# Side-chain preferences at a helical face of a Rhizobium DUF86 protein

A methionine lies in the middle of the site examined here, its flexible, nonpolar side chain set among other hydrophobic residues and ringed at a distance by charges. The site belongs to a DUF86 domain-containing protein from an unclassified Rhizobium, and the target sequence may represent one domain of it. The binder is a 79-residue helical minibinder. None of the binders was made or assayed, so all structures and binding effects are predictions.

Target: MSEIDRLLDYLHRMQSAATQAIDFTRDLQPDAFERDTKTQMAVAMAFVLIGEAATRLSSRFPDFVADHPEIAWAKIRGMRDLIAHDYGELDMPVVWRTLKNELPVLIDLISQLHSRRMQGE

Starting binder: MEKMKEALEALIRLTGDEETRNRLRERYRIVEDGDNDPELLGELVIEAIASSADDSEEVVKLIRKAFEAVMALFREANQ

The predicted pose of the binder on its target:
Amino acid sequence: MSEIDRLLDYLHRMQSAATQAIDFTRDLQPDAFERDTKTQMAVAMAFVLIGEAATRLSSRFPDFVADHPEIAWAKIRGMRDLIAHDYGELDMPVVWRTLKNELPVLIDLISQLHSRRMQGE
Amino acid sequence: MEKMKEALEALIRLTGDEETRNRLRERYRIVEDGDNDPELLGELVIEAIASSADDSEEVVKLIRKAFEAVMALFREANQ
Repeated sequence: MSEIDRLLDYLHRMQSAATQAIDFTRDLQPDAFERDTKTQMAVAMAFVLIGEAATRLSSRFPDFVADHPEIAWAKIRGMRDLIAHDYGELDMPVVWRTLKNELPVLIDLISQLHSRRMQGE
Repeated sequence: MEKMKEALEALIRLTGDEETRNRLRERYRIVEDGDNDPELLGELVIEAIASSADDSEEVVKLIRKAFEAVMALFREANQ
């Protein structure tokens, strides 16, 4: 796998997991999400996957990270820290705000990066 | 890893659609034959949750076990 293919794979994994989390919750209100343990766990797993991919990308491609400050890399890498894994305790207001306010922005930024690479790379 | 395998297989069995169950089993077999990449296992957990037919206490317990197993694999991979 080429270096550019590996970079694109990390970006795709981040975008894919973020999209799935939004899809799980698209028609939910916050109170319904707080009662839906199954959906909460799916979103939690997606957060972990997003954070892990961002961590691997940052480690292998630090120049790319430096060149794209529009993406909040440190915040994204920290998304797995939002997840309590021992007892399933989640800070639901924080998880919900991240899901609704940060993930759509991340998806859009990755889509813009993909479009620029198709056109100007 | 045996706990992850048991939990994921049980979740797949509880999926209501046989075509979906067969697809998930095949994806799991491919991951198992490779390196048990925790990212790919996490993706399988997400899809198994999305495909499950109910949210009974039994299903939630299986999801939690699979989740915890994936988290353990990530901790091992990050050391």

The central methionine is the target's M45. The binder approaches it with helices 3 and 4, while the loop between them lies by the target's K38. All substitutions are in the binder, and each mutant is compared with its parent, the best design up to that point.

## Helices 3 and 4 and the loop between them

For binding to the target, the combination of I49W, S52D, F67V and N78D is predicted to be strongly detrimental. The mutant has no reliable pose, so only the old contacts offer clues. Binder F67 lies against target M41, A44, M45 and I83, a surface that valine would cover less fully, and binder N78 hydrogen bonds to target E52, which aspartate might repel. The parent stands.

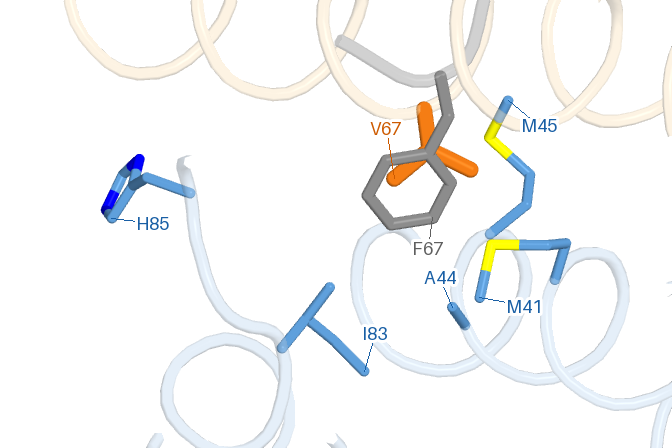
F67V near target M41, A44, M45, I83 and H85, with the old side chain in gray, the new one in orange and target residues in blue. Only one of the repeated predictions is pictured each time, with dashes for its possible hydrogen bonds; the text follows the consensus of the predictions, so the two can differ.

The E39Q, I46T, I49V, F67D mutant, modelled with the target, is seemingly a weaker binder and is set aside. Binder Q39 lacks the glutamate's salt bridges to target R13 and R56, and T46 no longer rests on target M45 and A46. Binder D67 hydrogen bonds to target Y87 but leaves M41, A44 and I83. Placing polar groups on this hydrophobic surface may be costly, although no substitution is isolated.

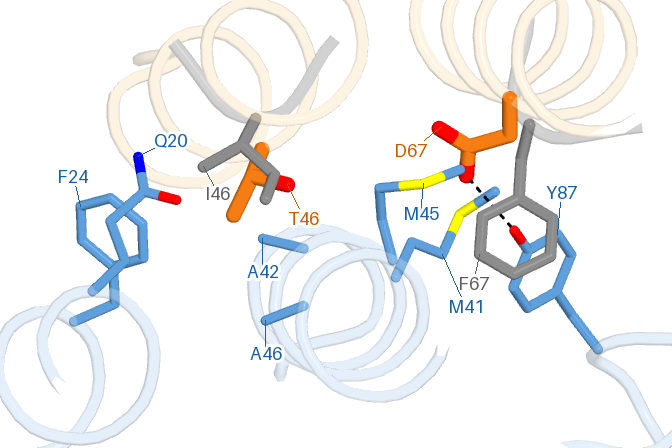
I46T and F67D, shown with target Q20, F24, M41, M45 and Y87.

Given S52N, predicted binding rises, and this mutant becomes the parent. The asparagine keeps the loop's backbone hydrogen bond to target K38 but loses the serine's additional bond, so the local contacts do not explain the gain. Elsewhere, binder D37 gains a salt bridge to target R56, V45 reaches target M45 and I46 reaches target L49, while some other packing lapses. The loop may be seating the helices differently.

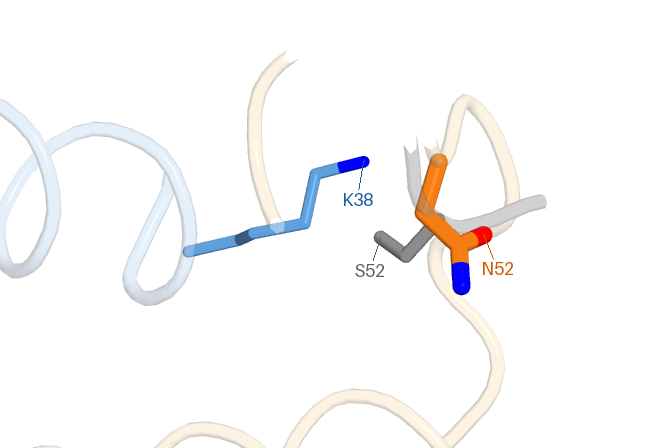
S52N beside target K38.

Together, E39L, I46V, A50L and F74D are predicted to be very detrimental, and the parent is kept. Leucine cannot form the salt bridges of binder E39, and the shorter V46 loses target A46 and L49. Binder D74 pairs with target R80, but gives up the ring's contact with V48 and brings a negative charge close to target E52. The new salt bridge apparently cannot offset the combined changes.

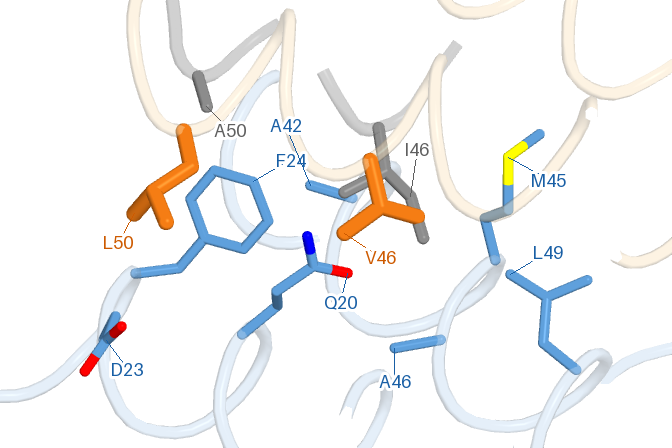
I46V and A50L among target Q20, F24, M45, A46 and L49.

The model of the I49L, A53D, I63Y, V70I mutant suggests a much weaker binder, so it too is dropped. Leucine at binder position 49 loses target F24, and Y63 keeps target M41 but loses K38. Binder D53 only grazes K38, and I70 meets target M45 as valine does. Altered side-chain shapes may disturb the fit, but these modest changes do not fully explain so large an effect.

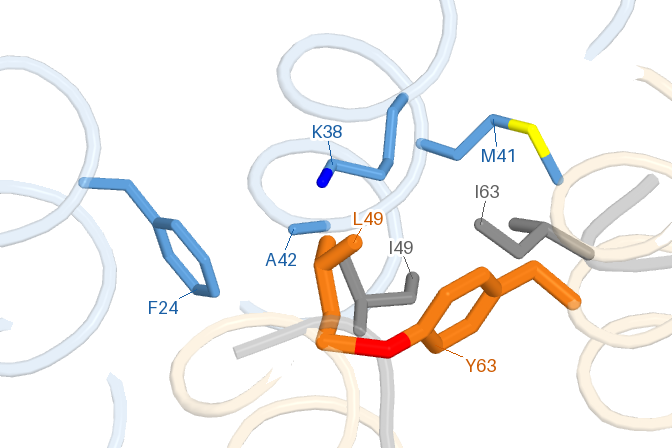
I49L and I63Y with target F24, K38, M41 and A42.

## Helix 4 and the surroundings of target M45

With V70T, computed binding stays about level, and valine is retained. Threonine has nearly the same branched shape and still lies against target M45, while binder A53 gains a backbone hydrogen bond to target K38. Position 70 seems to tolerate a hydroxyl when size is preserved.

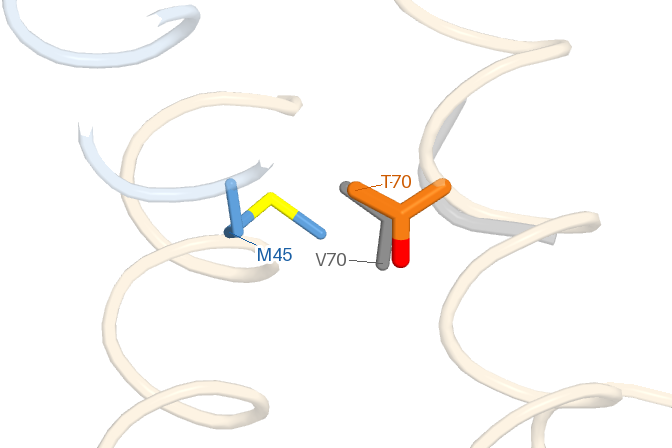
V70T next to target M45.

The set N22A, E39A, V59S and M71L is predicted to be beneficial, and all four pass into the new parent. Binder L71 leaves target M45 and V48, keeps I83 and A84, and adds Y87. Leucine is less flexible than methionine and may suit this patch, but it cannot be credited alone. Binder positions 22 and 59 make no stable target contact, and A39 gives up the salt bridges to target R13 and R56, which therefore appear dispensable.

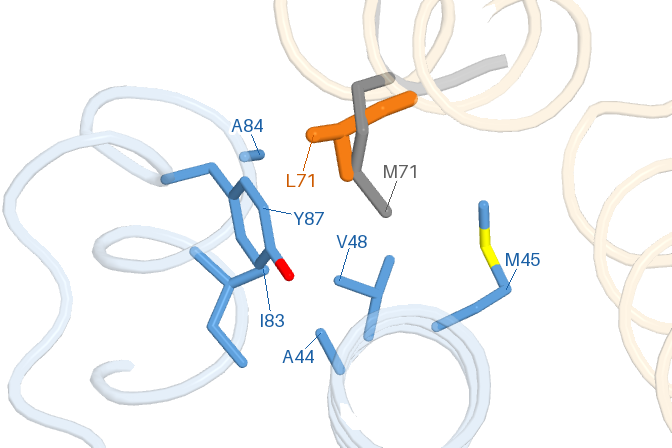
M71L with target M45, V48, I83, A84 and Y87.

## The polar edge around helix 3

The modelled E47Q mutant appears to bind more weakly and is not adopted. Neither side chain at binder position 47 makes a persistent target contact, so there is no direct explanation. Binder L71 loses target I83 and A84, although new hydrogen bonds form elsewhere. Removing the charge might affect longer-range electrostatics or the binder's own helix.

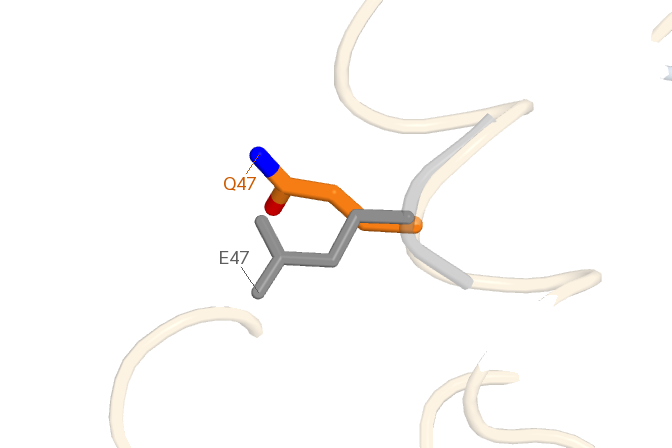
E47Q, with no target residue near enough to be drawn.

Binding is expected to drop with D37M, and the aspartate stays. Binder D37 forms a salt bridge with target R56, whereas the uncharged methionine finds no lasting partner. An acid plausibly suits this basic edge, though binder L71 again loses target I83 and A84, which complicates the attribution.

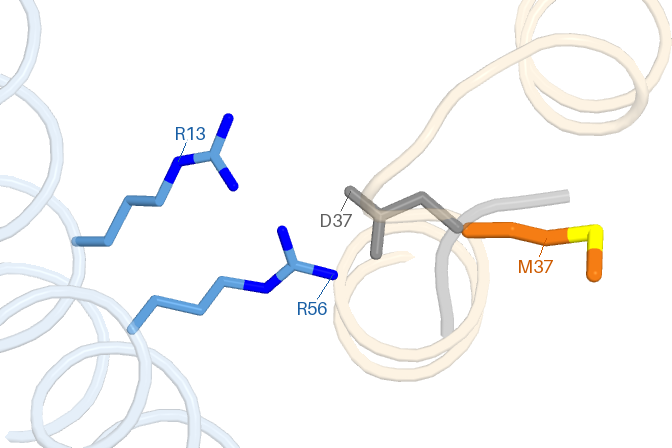
D37M near target R13 and R56.

In combination, D37E, A39K, I46V and D55A are predicted to be highly detrimental, leaving the parent in place. Binder E37 keeps its charge but not the bridge to target R56, suggesting that length matters too. Binder K39 puts a positive charge beside target R13, and A55 cannot pair with target K38. Binder V46 retains target F24 and M45 but loses Q20, A46 and L49, so both charge pairing and packing may contribute.

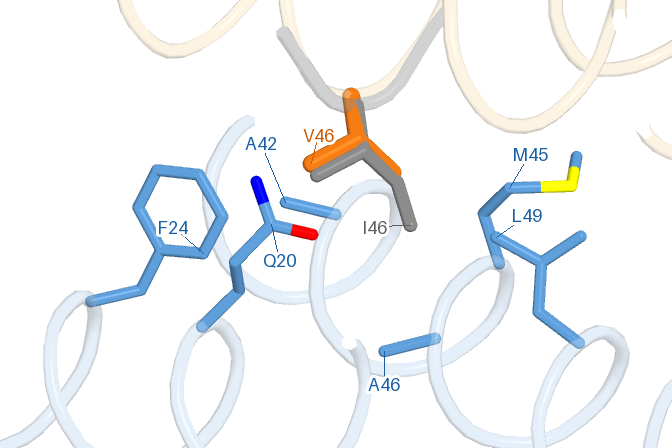
I46V with target Q20, F24, M45, A46 and L49.

## The length of helix 4 and the helix 2 scaffold

The I63A mutant is seemingly no different as a binder in the model, and isoleucine is kept. Alanine still touches target K38 but no longer reaches M41, so bulk here appears optional. The salt bridges of binder D37 and D55 also disappear without an evident penalty, a caution against treating either as essential.

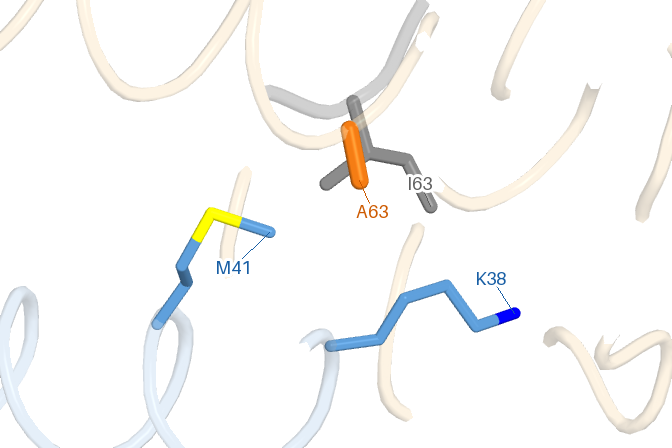
I63A beside target K38 and M41.

Given A50L, F67Y, L71F and F74R, predicted binding drops sharply, and the parent remains. No trustworthy pose emerges, so the new contacts are unknown. In the parent, binder A50 meets target F24, F67 and L71 share target Y87, and F74 lies against target V48, E52 and R80. The larger side chains may crowd the interface, and arginine could be repelled by R80.

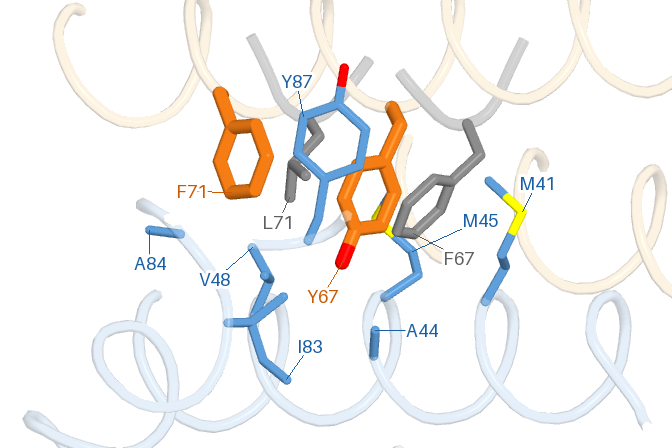
F67Y and L71F with target M41, M45, V48, I83 and Y87.

The substitutions D37G, R64Q, L71I and R75I are together predicted to do great harm to binding, and none is retained. Binder I71 turns from target I83, A84 and Y87 toward M45 and V48. Binder I75 cannot replace the arginine's hydrogen bond to the backbone of target A84, and it loses H85. Binder G37 forfeits the bridge to target R56, while Q64 still meets target M41. A loosened hold around A84 is one plausible cause.

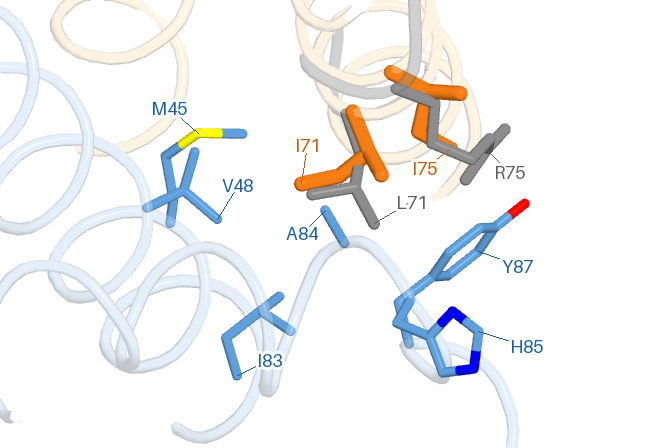
L71I and R75I with target M45, V48, I83, A84, H85 and Y87.

Modelled in complex, the I30A mutant seems to bind about as well as the parent, which is kept. Binder position 30 lies in helix 2 and has no regular target contact with either side chain, consistent with the neutral result.

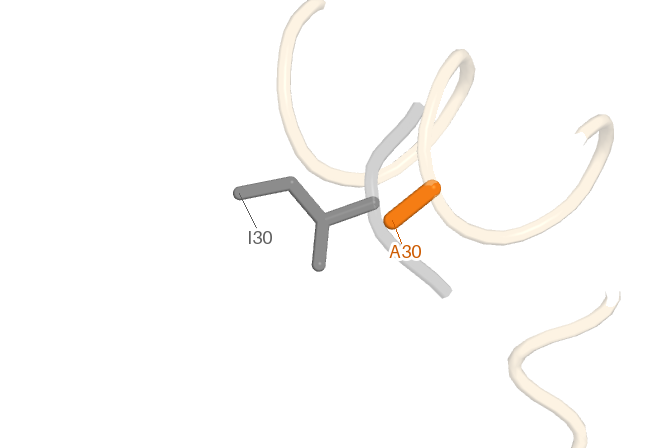
I30A, with the old binder laid onto the new pose and no target residue close enough to be drawn.

Computed binding falls steeply with V60E, F67W, L71M and F74Y, and the mutant is discarded. Binder W67 hydrogen bonds to the backbone of target M41 but loses A44, and M71 trades target A84 and Y87 for M45 and V48. Binder Y74 adds target L49 but no longer packs against R80, and E60 has no stable partner. The enlarged rings may fit poorly, though neither is tested alone.

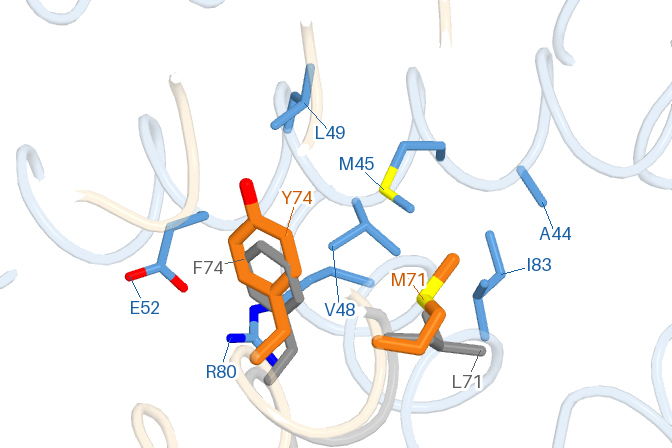
F74Y and L71M among target M45, V48, L49, E52, R80 and I83.

## Helix 3, from target F24 to R13

For binding, L40T, I46Y, R64S and R75Q are jointly predicted to be detrimental, so the parent is unchanged. Binder Y46 hydrogen bonds to the backbone of target Q20 and reaches A42, but loses F24 and L49. Binder S64 and Q75 preserve the arginines' contacts, and T40 has no consistent contact. The altered packing at position 46 is a possible cause, as is the removal of two positive charges.

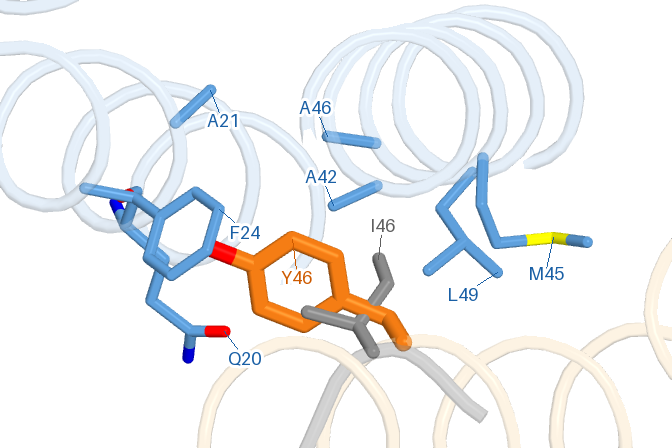
I46Y with target Q20, F24, A42, M45, A46 and L49.

The A39G mutant looks no different in predicted binding, and alanine is retained. Binder A39 only brushes target R13, L49, E52 and R56, and glycine brushes L49 alone. The methyl group seems to contribute little.

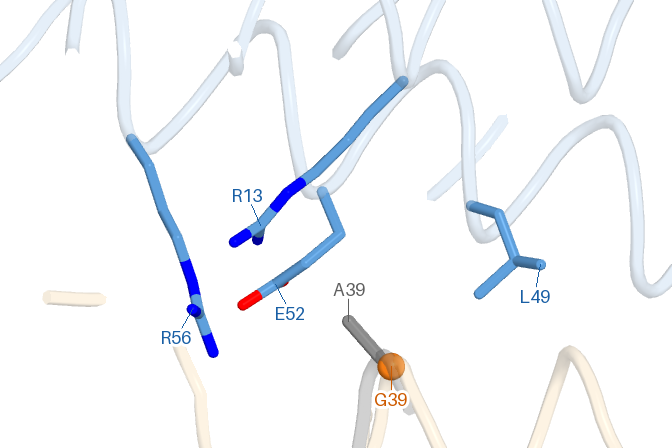
A39G near target R13, L49, E52 and R56.

## What the target asks of a binder

The best design overall carries N22A, E39A, S52N, V59S and M71L. It is predicted to bind better than the starting design, and its interface is modelled with confidence.

Final binder: MEKMKEALEALIRLTGDEETRARLRERYRIVEDGDNDPALLGELVIEAIASNADDSEESVKLIRKAFEAVLALFREANQ

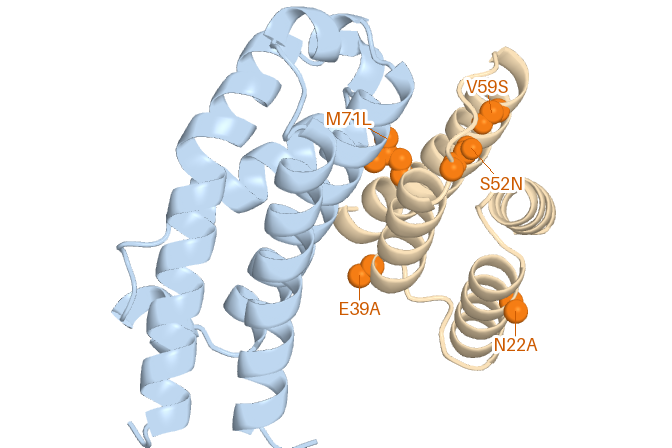
The whole final complex, with the target in pale blue, the binder in pale orange and side chains that differ from the start as orange spheres.

The predictions favor a closely fitted hydrophobic center around target M45. From helix 3, binder I46 spans target Q20, F24, M45, A46 and L49, with I49 against K38 and A42 and the small A50 against F24. From helix 4, binder F67 covers target M41, A44, M45 and Y87, L71 meets I83, A84 and Y87, and F74 lies on V48, E52 and R80. These preferences are inferred from combined substitutions, so the weight of each remains uncertain.

At the rim, single substitutions favor asparagine over serine at binder position 52, aspartate over methionine at 37, and glutamate over glutamine at 47. A hydrogen bond donor at 75 suits the backbone of target A84. Position 39 can be small, and positions 30, 63 and 70 tolerate the changes tried singly.

The predictions argue against combinations that shrink, enlarge or charge the central hydrophobic side chains, or that place like charges beside target R13 or E52. A new hydrogen bond or salt bridge does not rescue any such mutant.